Designing a nanobody against Cas2

The target is the CRISPR-associated endonuclease Cas2 from Acidithiobacillaceae.

Target sequence: MSRLWMICYDINDSRRRRAIEQELQRYGDRVQKSVFECLLNPEQLRALRTNLLLFLDQEHDSIRYYPLCKRCQDKVCWQGIGNRPDTAEWHIM

Starting nanobody, numbered sequentially rather than by an antibody scheme: QVQLQESGGGLVQAGGSLRLSCAASGSTFIIDVMGWYRQAPGKEREQVAGILITGRTRYADSVKGRFTISRDNDTVYLQMNSLKPEDTAVYYCAAASVDETNPNRNYYYWGQGTQVTVSS

Modelled complex:
Amino acid sequence: MSRLWMICYDINDSRRRRAIEQELQRYGDRVQKSVFECLLNPEQLRALRTNLLLFLDQEHDSIRYYPLCKRCQDKVCWQGIGNRPDTAEWHIM
Amino acid sequence: QVQLQESGGGLVQAGGSLRLSCAASGSTFIIDVMGWYRQAPGKEREQVAGILITGRTRYADSVKGRFTISRDNDTVYLQMNSLKPEDTAVYYCAAASVDETNPNRNYYYWGQGTQVTVSS
């Protein structure tokens, strides 16, 4: 069963950051500079986490994975530019 | 508890080659990534190369084309060709895994390091 994940990161090197963003774009949408929303089943989440280990520097980088339940994602609010979470666009990104 | 044992370091002339090996022992879970880091005196530790259990690799720009990482189960190798004096450093084997029971956790392990010295 798939779940929407909000993935937030702080990567201190531009080359590692670019590589991590390229991996994240394969699974979901960038919604802010350092925030992606990805619809992932457990196998895809593990694959993503495993691939990101190749690029992360554990001493200087951080990444957080927040699961959003259906009720929570329906309550997402935003100001400025943006849209509600979109679970339909996985194949385009 | 996972332990990493490096071997193959030493002194070599510029242009020469070395092959580093690192065996992981004591793991009760799949080691997702293994790799090599290095630290020269007065410098920050940097990633040299990494390899996933799937065979996917990454190299630092400074070693691309000269170094090759490979992996056989829980043993990782680094073939270092065309060595330069700036490759002189302590080389550390590293291993990491995601926690299968808690997706918010990763495990990281480090070897004791092996000295590589490249003389001009």

All structures and outcomes here are computed predictions, unconfirmed by experiment.

1. Problem: The starting binder is the first template, meaning the best design so far. Its Leu52, in CDR2, rests against target Thr50, Asn51 and Leu54. Which way does predicted binding move with L52F? Solution: Sharply downward, so the template stands. The variant cannot be placed reliably on the target, leaving its contacts unknown. A rigid aromatic ring may be too bulky for this spot.

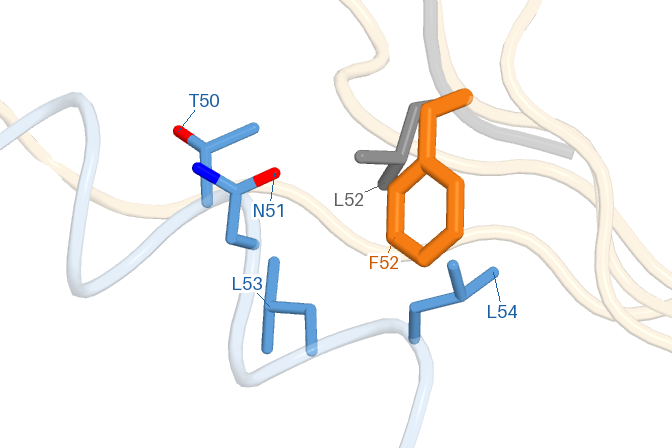
L52F laid onto the template's pose near target Thr50, Asn51, Leu53 and Leu54, with the old side chain gray, the new one orange and target residues blue. Only one of the repeated predictions is pictured each time, with dashes for its possible hydrogen bonds; the text counts only contacts that most of the models share.

2. Problem: Binder Arg56, in CDR2, forms a salt bridge with target Glu23 and a hydrogen bond with Asn51. It also touches target Leu54 and Phe55 and lies near the like-charged Arg26. Predict the outcome of R56F on complex formation. Solution: Complex formation is predicted to be strongly disfavoured, and the mutation is dropped. No dependable binding arrangement emerges, plausibly because phenylalanine can supply neither polar link.

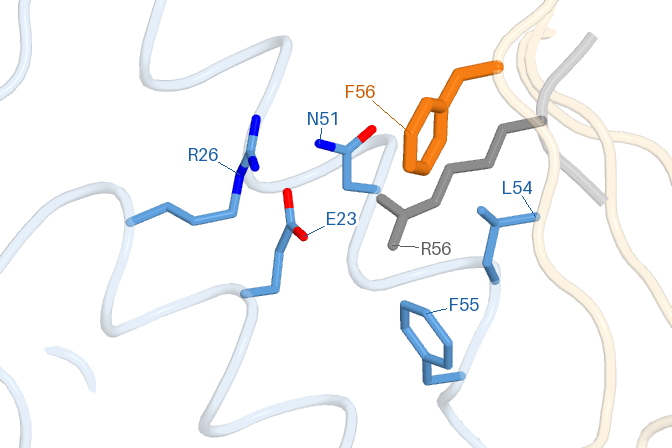
R56F with target Glu23, Arg26, Asn51, Leu54 and Phe55.

3. Problem: Binder Arg58, also in CDR2, lies against target Leu54 and Phe55. Characterise the effect of R58F on binding. Solution: Favourable: predicted binding improves, and R58F enters the template. Phe58 keeps both contacts and reaches target Arg16. In the binder framework, Glu44 gains a hydrogen bond to target His60, and Arg45 meets target Glu59. An aromatic ring probably suits this hydrophobic patch better than a charged side chain that made no salt bridge.

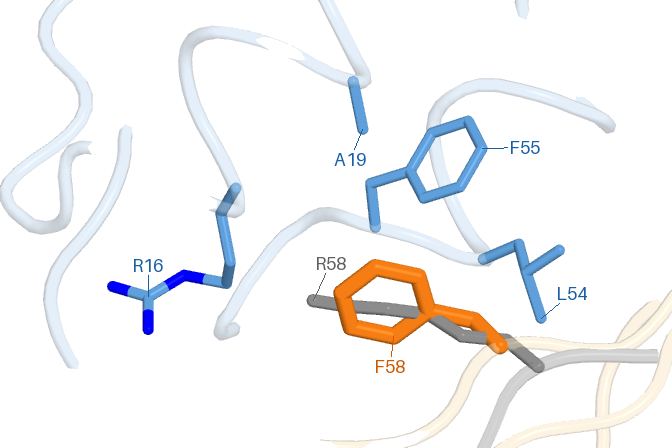
R58F with target Arg16, Ala19, Leu54 and Phe55.

4. Problem: Binder Asp32, in CDR1, forms a salt bridge with target Arg46 and touches target Thr50. Any binding penalty from D32S? Solution: Yes, a large predicted penalty, so Asp32 stays. The variant has no trustworthy position on the target. Serine is short and uncharged, and losing the salt bridge is the likely cause.

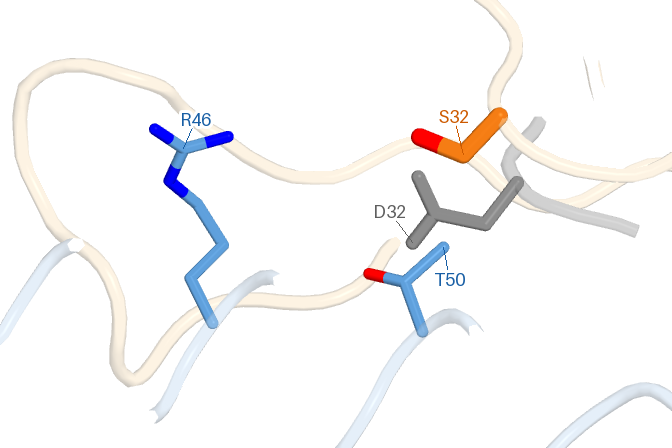
D32S with target Arg46 and Thr50.

5. Problem: In the binder's CDR3, Pro103 touches target Arg49 and hydrogen-bonds to it through the backbone. Binder Tyr108 contacts target Leu53 and Gln58, hydrogen-bonding to the latter. With P103Q+Y108N, does the binder become less sticky? Solution: No, it is predicted to be about equally sticky, and the template is unchanged. Gln103 only grazes target Arg49, Asn108 retains target Gln58 but not Leu53, and binder Phe58 loses target Arg16. The lost contacts seem dispensable, although the two mutations could offset each other.

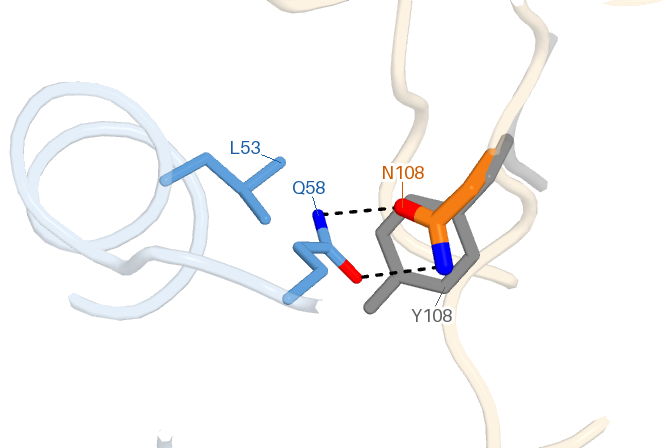
Y108N with target Leu53 and Gln58.

6. Problem: Binder Thr101, in CDR3, has no consistent contact with the target. Which way does binding move with T101W? Solution: Nowhere; predicted binding stays roughly flat, and Thr101 is retained. Tryptophan finds no lasting partner either, so its large surface presumably goes unused.

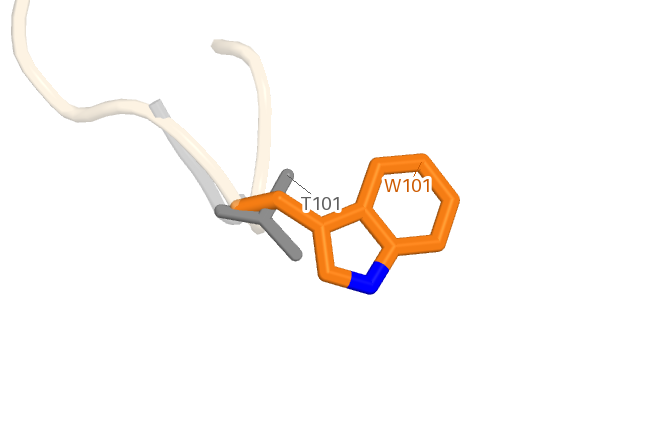
T101W, with no target residue close enough to be drawn.

7. Problem: In the binder's CDR2, Gly50 just brushes target Leu54, while Leu52 sits against target Thr50, Asn51 and Leu54. Predict the outcome of G50H+L52M on complex formation. Solution: It is predicted to be disfavoured, and neither mutation is kept. His50 contacts target Leu54 and Phe55, Met52 loses Leu54, and the binder shifts. New contacts include a hydrogen bond from binder Tyr37 to the target's Leu54 backbone, but those from binder Arg56 to target Asn51 and binder Glu44 to target His60 disappear. The pair may crowd the binder out of position, though neither can be blamed alone.

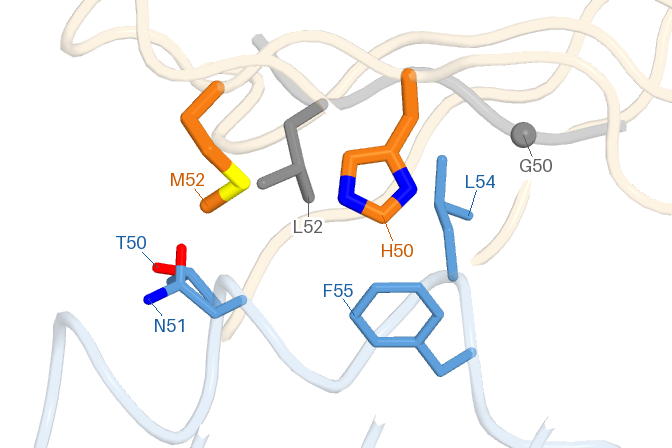
G50H+L52M with target Thr50, Asn51, Leu54 and Phe55.

8. Problem: Binder Arg56 makes polar links to target Glu23 and Asn51, binder Phe58 touches target Arg16, and both cover target Leu54 and Phe55. Characterise the effect of R56Y+F58K. Solution: Strongly unfavourable: predicted binding suffers badly, and the template stands. No reliable complex is obtained. The pair removes a salt bridge and returns a charge to the hydrophobic patch, and either change could contribute.

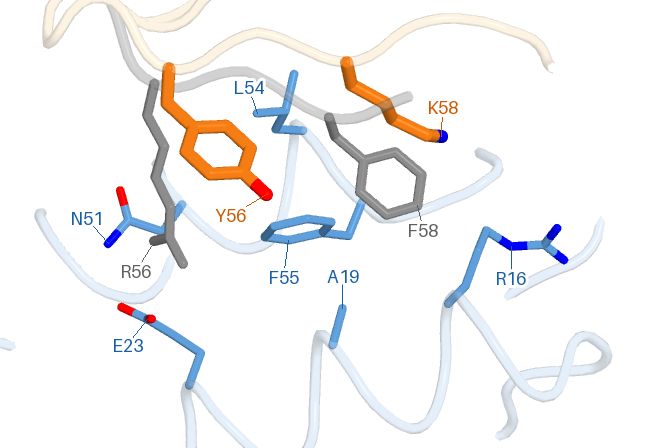
R56Y+F58K with target Arg16, Glu23, Asn51, Leu54 and Phe55.

9. Problem: Binder Asp99, in CDR3, makes a backbone hydrogen bond to target Arg49. Any binding penalty from D99G? Solution: None; the prediction is a bonus, and D99G joins R58F in the template. Gly99 keeps the bond, binder Val98 gains a backbone hydrogen bond to target Arg46, and binder Thr101 now touches Arg49. Meanwhile binder Glu100 loses its salt bridge to Arg46, and binder Pro103 its bond to Arg49. Glycine's flexibility may let the loop settle more comfortably against these target arginines.

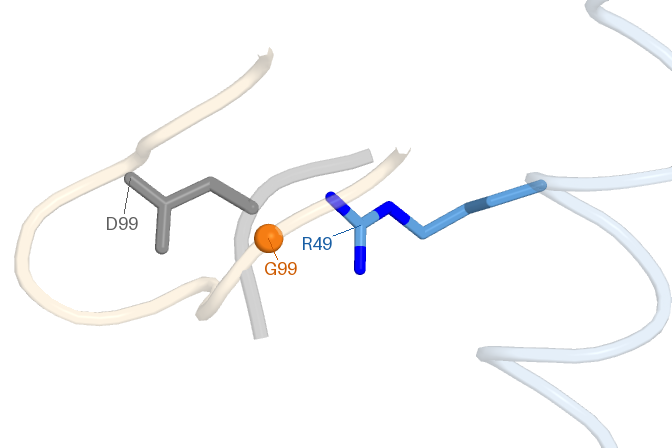
D99G with target Arg49.

10. Problem: Binder Gly99 now holds target Arg49 through its backbone. With G99P, does the binder become less sticky? Solution: Yes, it is predicted to be less sticky, so Gly99 stays. Pro99 loses the hydrogen bond and only skims target Arg46 and Arg49. Binder Glu100 gains contact with Arg46, but binder Val98 and Thr101 lose their packing against Arg46 and Arg49, respectively. Proline's ring probably restricts a backbone that benefits from freedom.

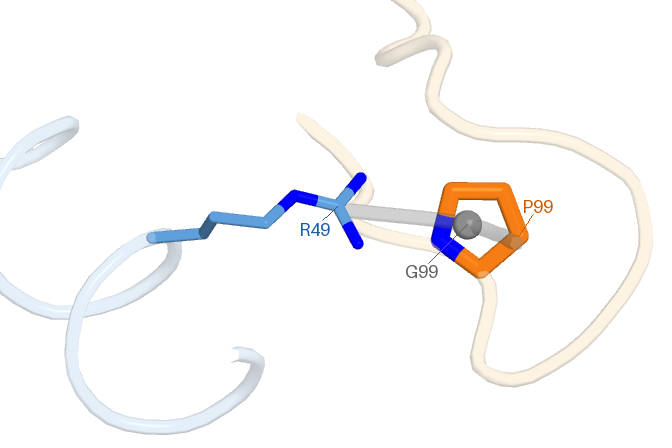
G99P with target Arg49.

11. Problem: Binder Leu52 still lies against target Thr50, Asn51 and Leu54. Which way does binding move with L52K? Solution: Downward in the prediction, and Leu52 is retained. Lys52 keeps those contacts and adds hydrogen bonds to Thr50 and Asn51, yet the binder's CDR3 loses backbone bonds to target Arg46 and Arg49. The new bonds may not repay the cost of partly burying a charge. Together with step 1, this suggests a site suited to a medium-sized nonpolar side chain.

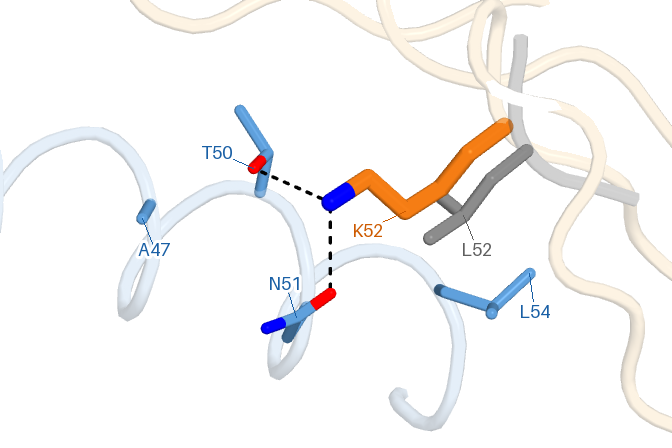
L52K with target Ala47, Thr50, Asn51 and Leu54.

12. Problem: Binder Arg56 still links to target Glu23 and Asn51 and lies across Leu54 and Phe55, close to Arg26. Predict the outcome of R56I on complex formation. Solution: It is predicted to be disfavoured, so Arg56 stays. Ile56 scarcely reaches target Leu54, and binder Val98 loses its backbone bond to target Arg46. Arginine's reach and polar tip apparently outweigh any repulsion from target Arg26, consistent with steps 2 and 8.

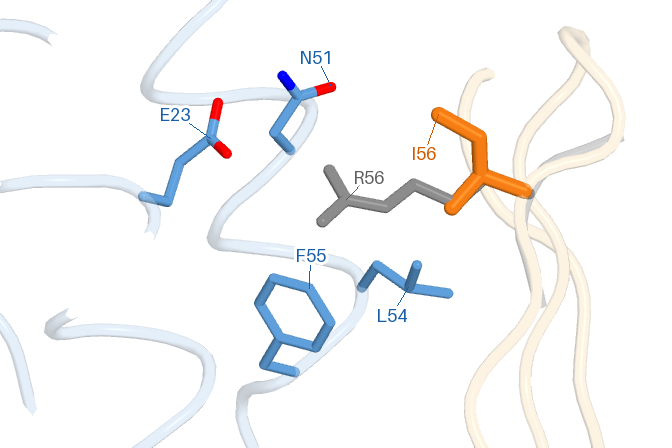
R56I with target Glu23, Asn51, Leu54 and Phe55.

13. Problem: Binder Val98, in CDR3, nestles among target Arg46, Arg49 and Leu53, with a backbone hydrogen bond to Arg46. Characterise the effect of V98T. Solution: Unfavourable: predicted binding suffers, and the mutation is dropped. Thr98 keeps target Arg49 and Leu53 but loses Arg46, while binder Gly99 and Thr101 lose their hold on Arg49. Threonine is close to valine in shape, so its polar hydroxyl is the likely problem.

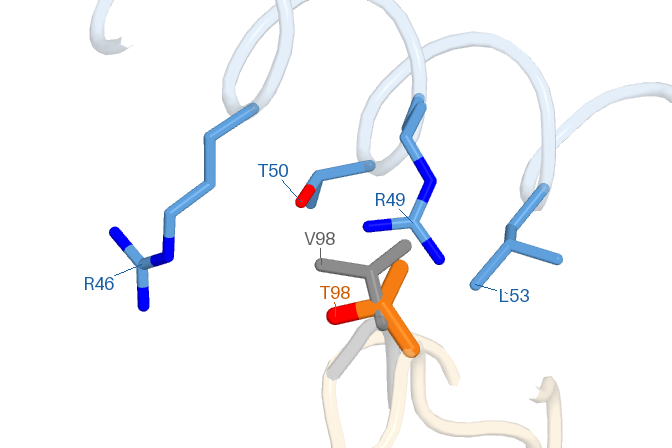
V98T with target Arg46, Arg49, Thr50 and Leu53.

14. Problem: Binder Gly50 makes only glancing contact with target Leu54. Any binding penalty from G50L? Solution: None is predicted, and no bonus either, so the template keeps Gly50. Leu50 sits against target Leu54, but binder Val33, Glu44 and Arg56 lose contact with target Leu54, His60 and Phe55, respectively. The gain and the losses appear to cancel.

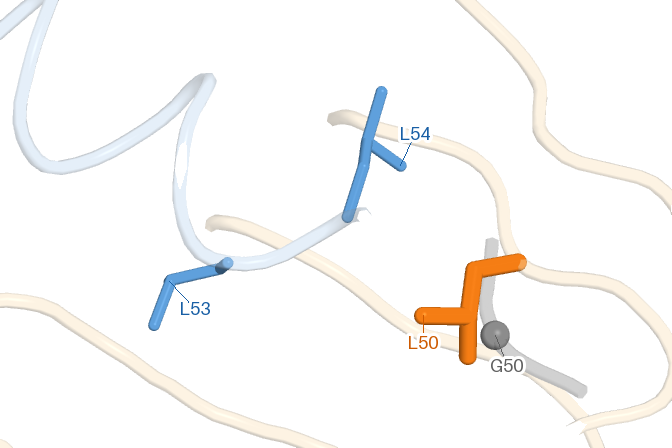
G50L with target Leu53 and Leu54.

15. Problem: Binder Val33, in CDR1, touches target Leu53 and Leu54, while binder Glu100, in CDR3, only brushes target Arg49. With V33F+E100D, does the binder become less sticky? Solution: No, it is predicted to become stickier, and both mutations enter the template. Phe33 covers the same leucines, and Asp100 forms a salt bridge with target Arg46. Binder Trp110 now touches and hydrogen-bonds to target Glu59, while binder Glu44 loses target His60 and binder Phe58 loses target Arg15 and Arg16. Fuller hydrophobic cover, the salt bridge or both could explain the gain.

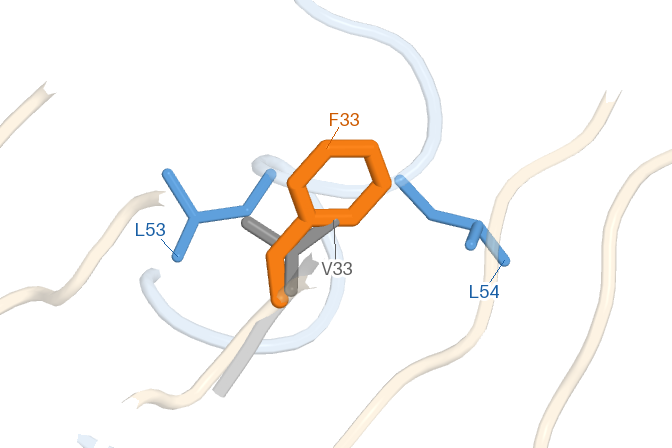
V33F with target Leu53 and Leu54.

16. Problem: Binder Phe33 rests on target Leu53 and Leu54, and binder Phe58 on target Leu54 and Phe55. Which way does binding move with F33T+F58L? Solution: Steeply downward in the prediction, so both phenylalanines stay. The variant's placement is too uncertain to assign contacts. Smaller side chains probably leave the hydrophobic patch poorly covered, though each mutation's share is unknown.

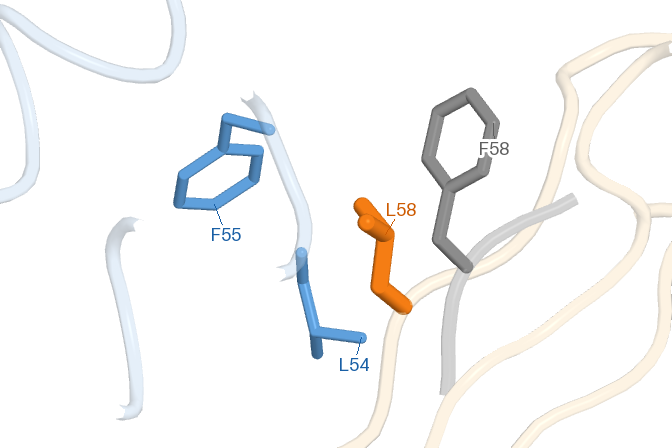
F58L with target Leu54 and Phe55.

17. Problem: Binder Val98 sits against target Arg46, Arg49 and Leu53. Predict the outcome of V98W on complex formation. Solution: It is predicted to be strongly disfavoured, and Val98 stays. Trp98 keeps these neighbours and adds a hydrogen bond to target Thr50, while binder Trp110 loses its hold on target Glu59. The contacts alone hardly explain so large a drop; the bulky ring may disturb how the binder sits.

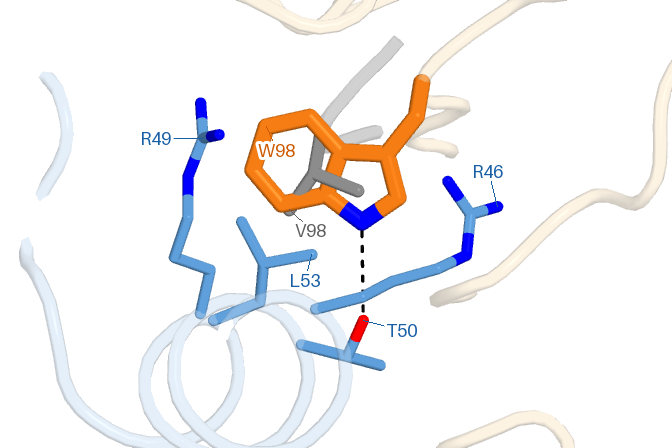
V98W with target Arg46, Arg49, Thr50 and Leu53.

The best design overall carries V33F+R58F+D99G+E100D. It is predicted to bind far better than the starting nanobody, with moderate confidence in the modelled interface.

Final sequence: QVQLQESGGGLVQAGGSLRLSCAASGSTFIIDFMGWYRQAPGKEREQVAGILITGRTFYADSVKGRFTISRDNDTVYLQMNSLKPEDTAVYYCAAASVGDTNPNRNYYYWGQGTQVTVSS

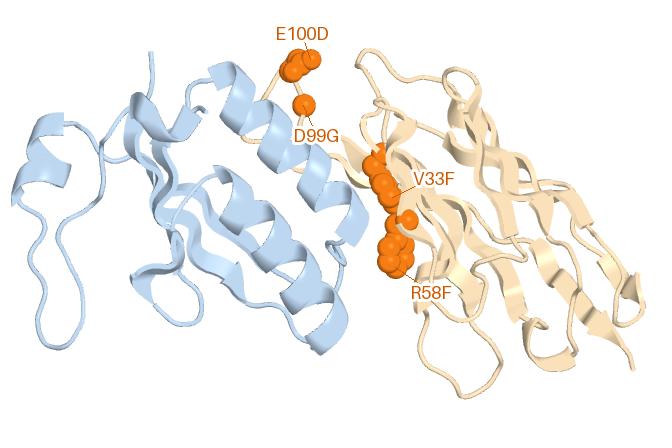
The whole final complex, with the target pale blue, the binder pale orange and the side chains that differ from the start as orange spheres.

The predictions favour a binder that covers the target's helical Leu53, Leu54 and Phe55 with well-fitted nonpolar side chains. That means phenylalanine at binder position 58, leucine at 52 and compact valine at 98. Phenylalanine also fits at 33, although its gain is seen only together with E100D.

Around this patch, they favour complementary charges: binder Asp32, and possibly Asp100, for target Arg46, and binder Arg56 for target Glu23. Flexible glycine is preferred at binder position 99. The final model also links binder Arg45 to target Asp57 and Glu59, binder Asp61 to target Arg15, and binder Gln47 to the target's Leu54 backbone, but no step tests these positions.

The predictions argue against removing the charges at binder positions 32 and 56, placing aromatic or polar side chains at 52 or 98, stiffening 99 with proline, or shrinking 33 and 58 together. Leucine at 50 and tryptophan at 101 bring no expected benefit, and a new hydrogen bond is no assurance of better predicted binding when contacts elsewhere give way.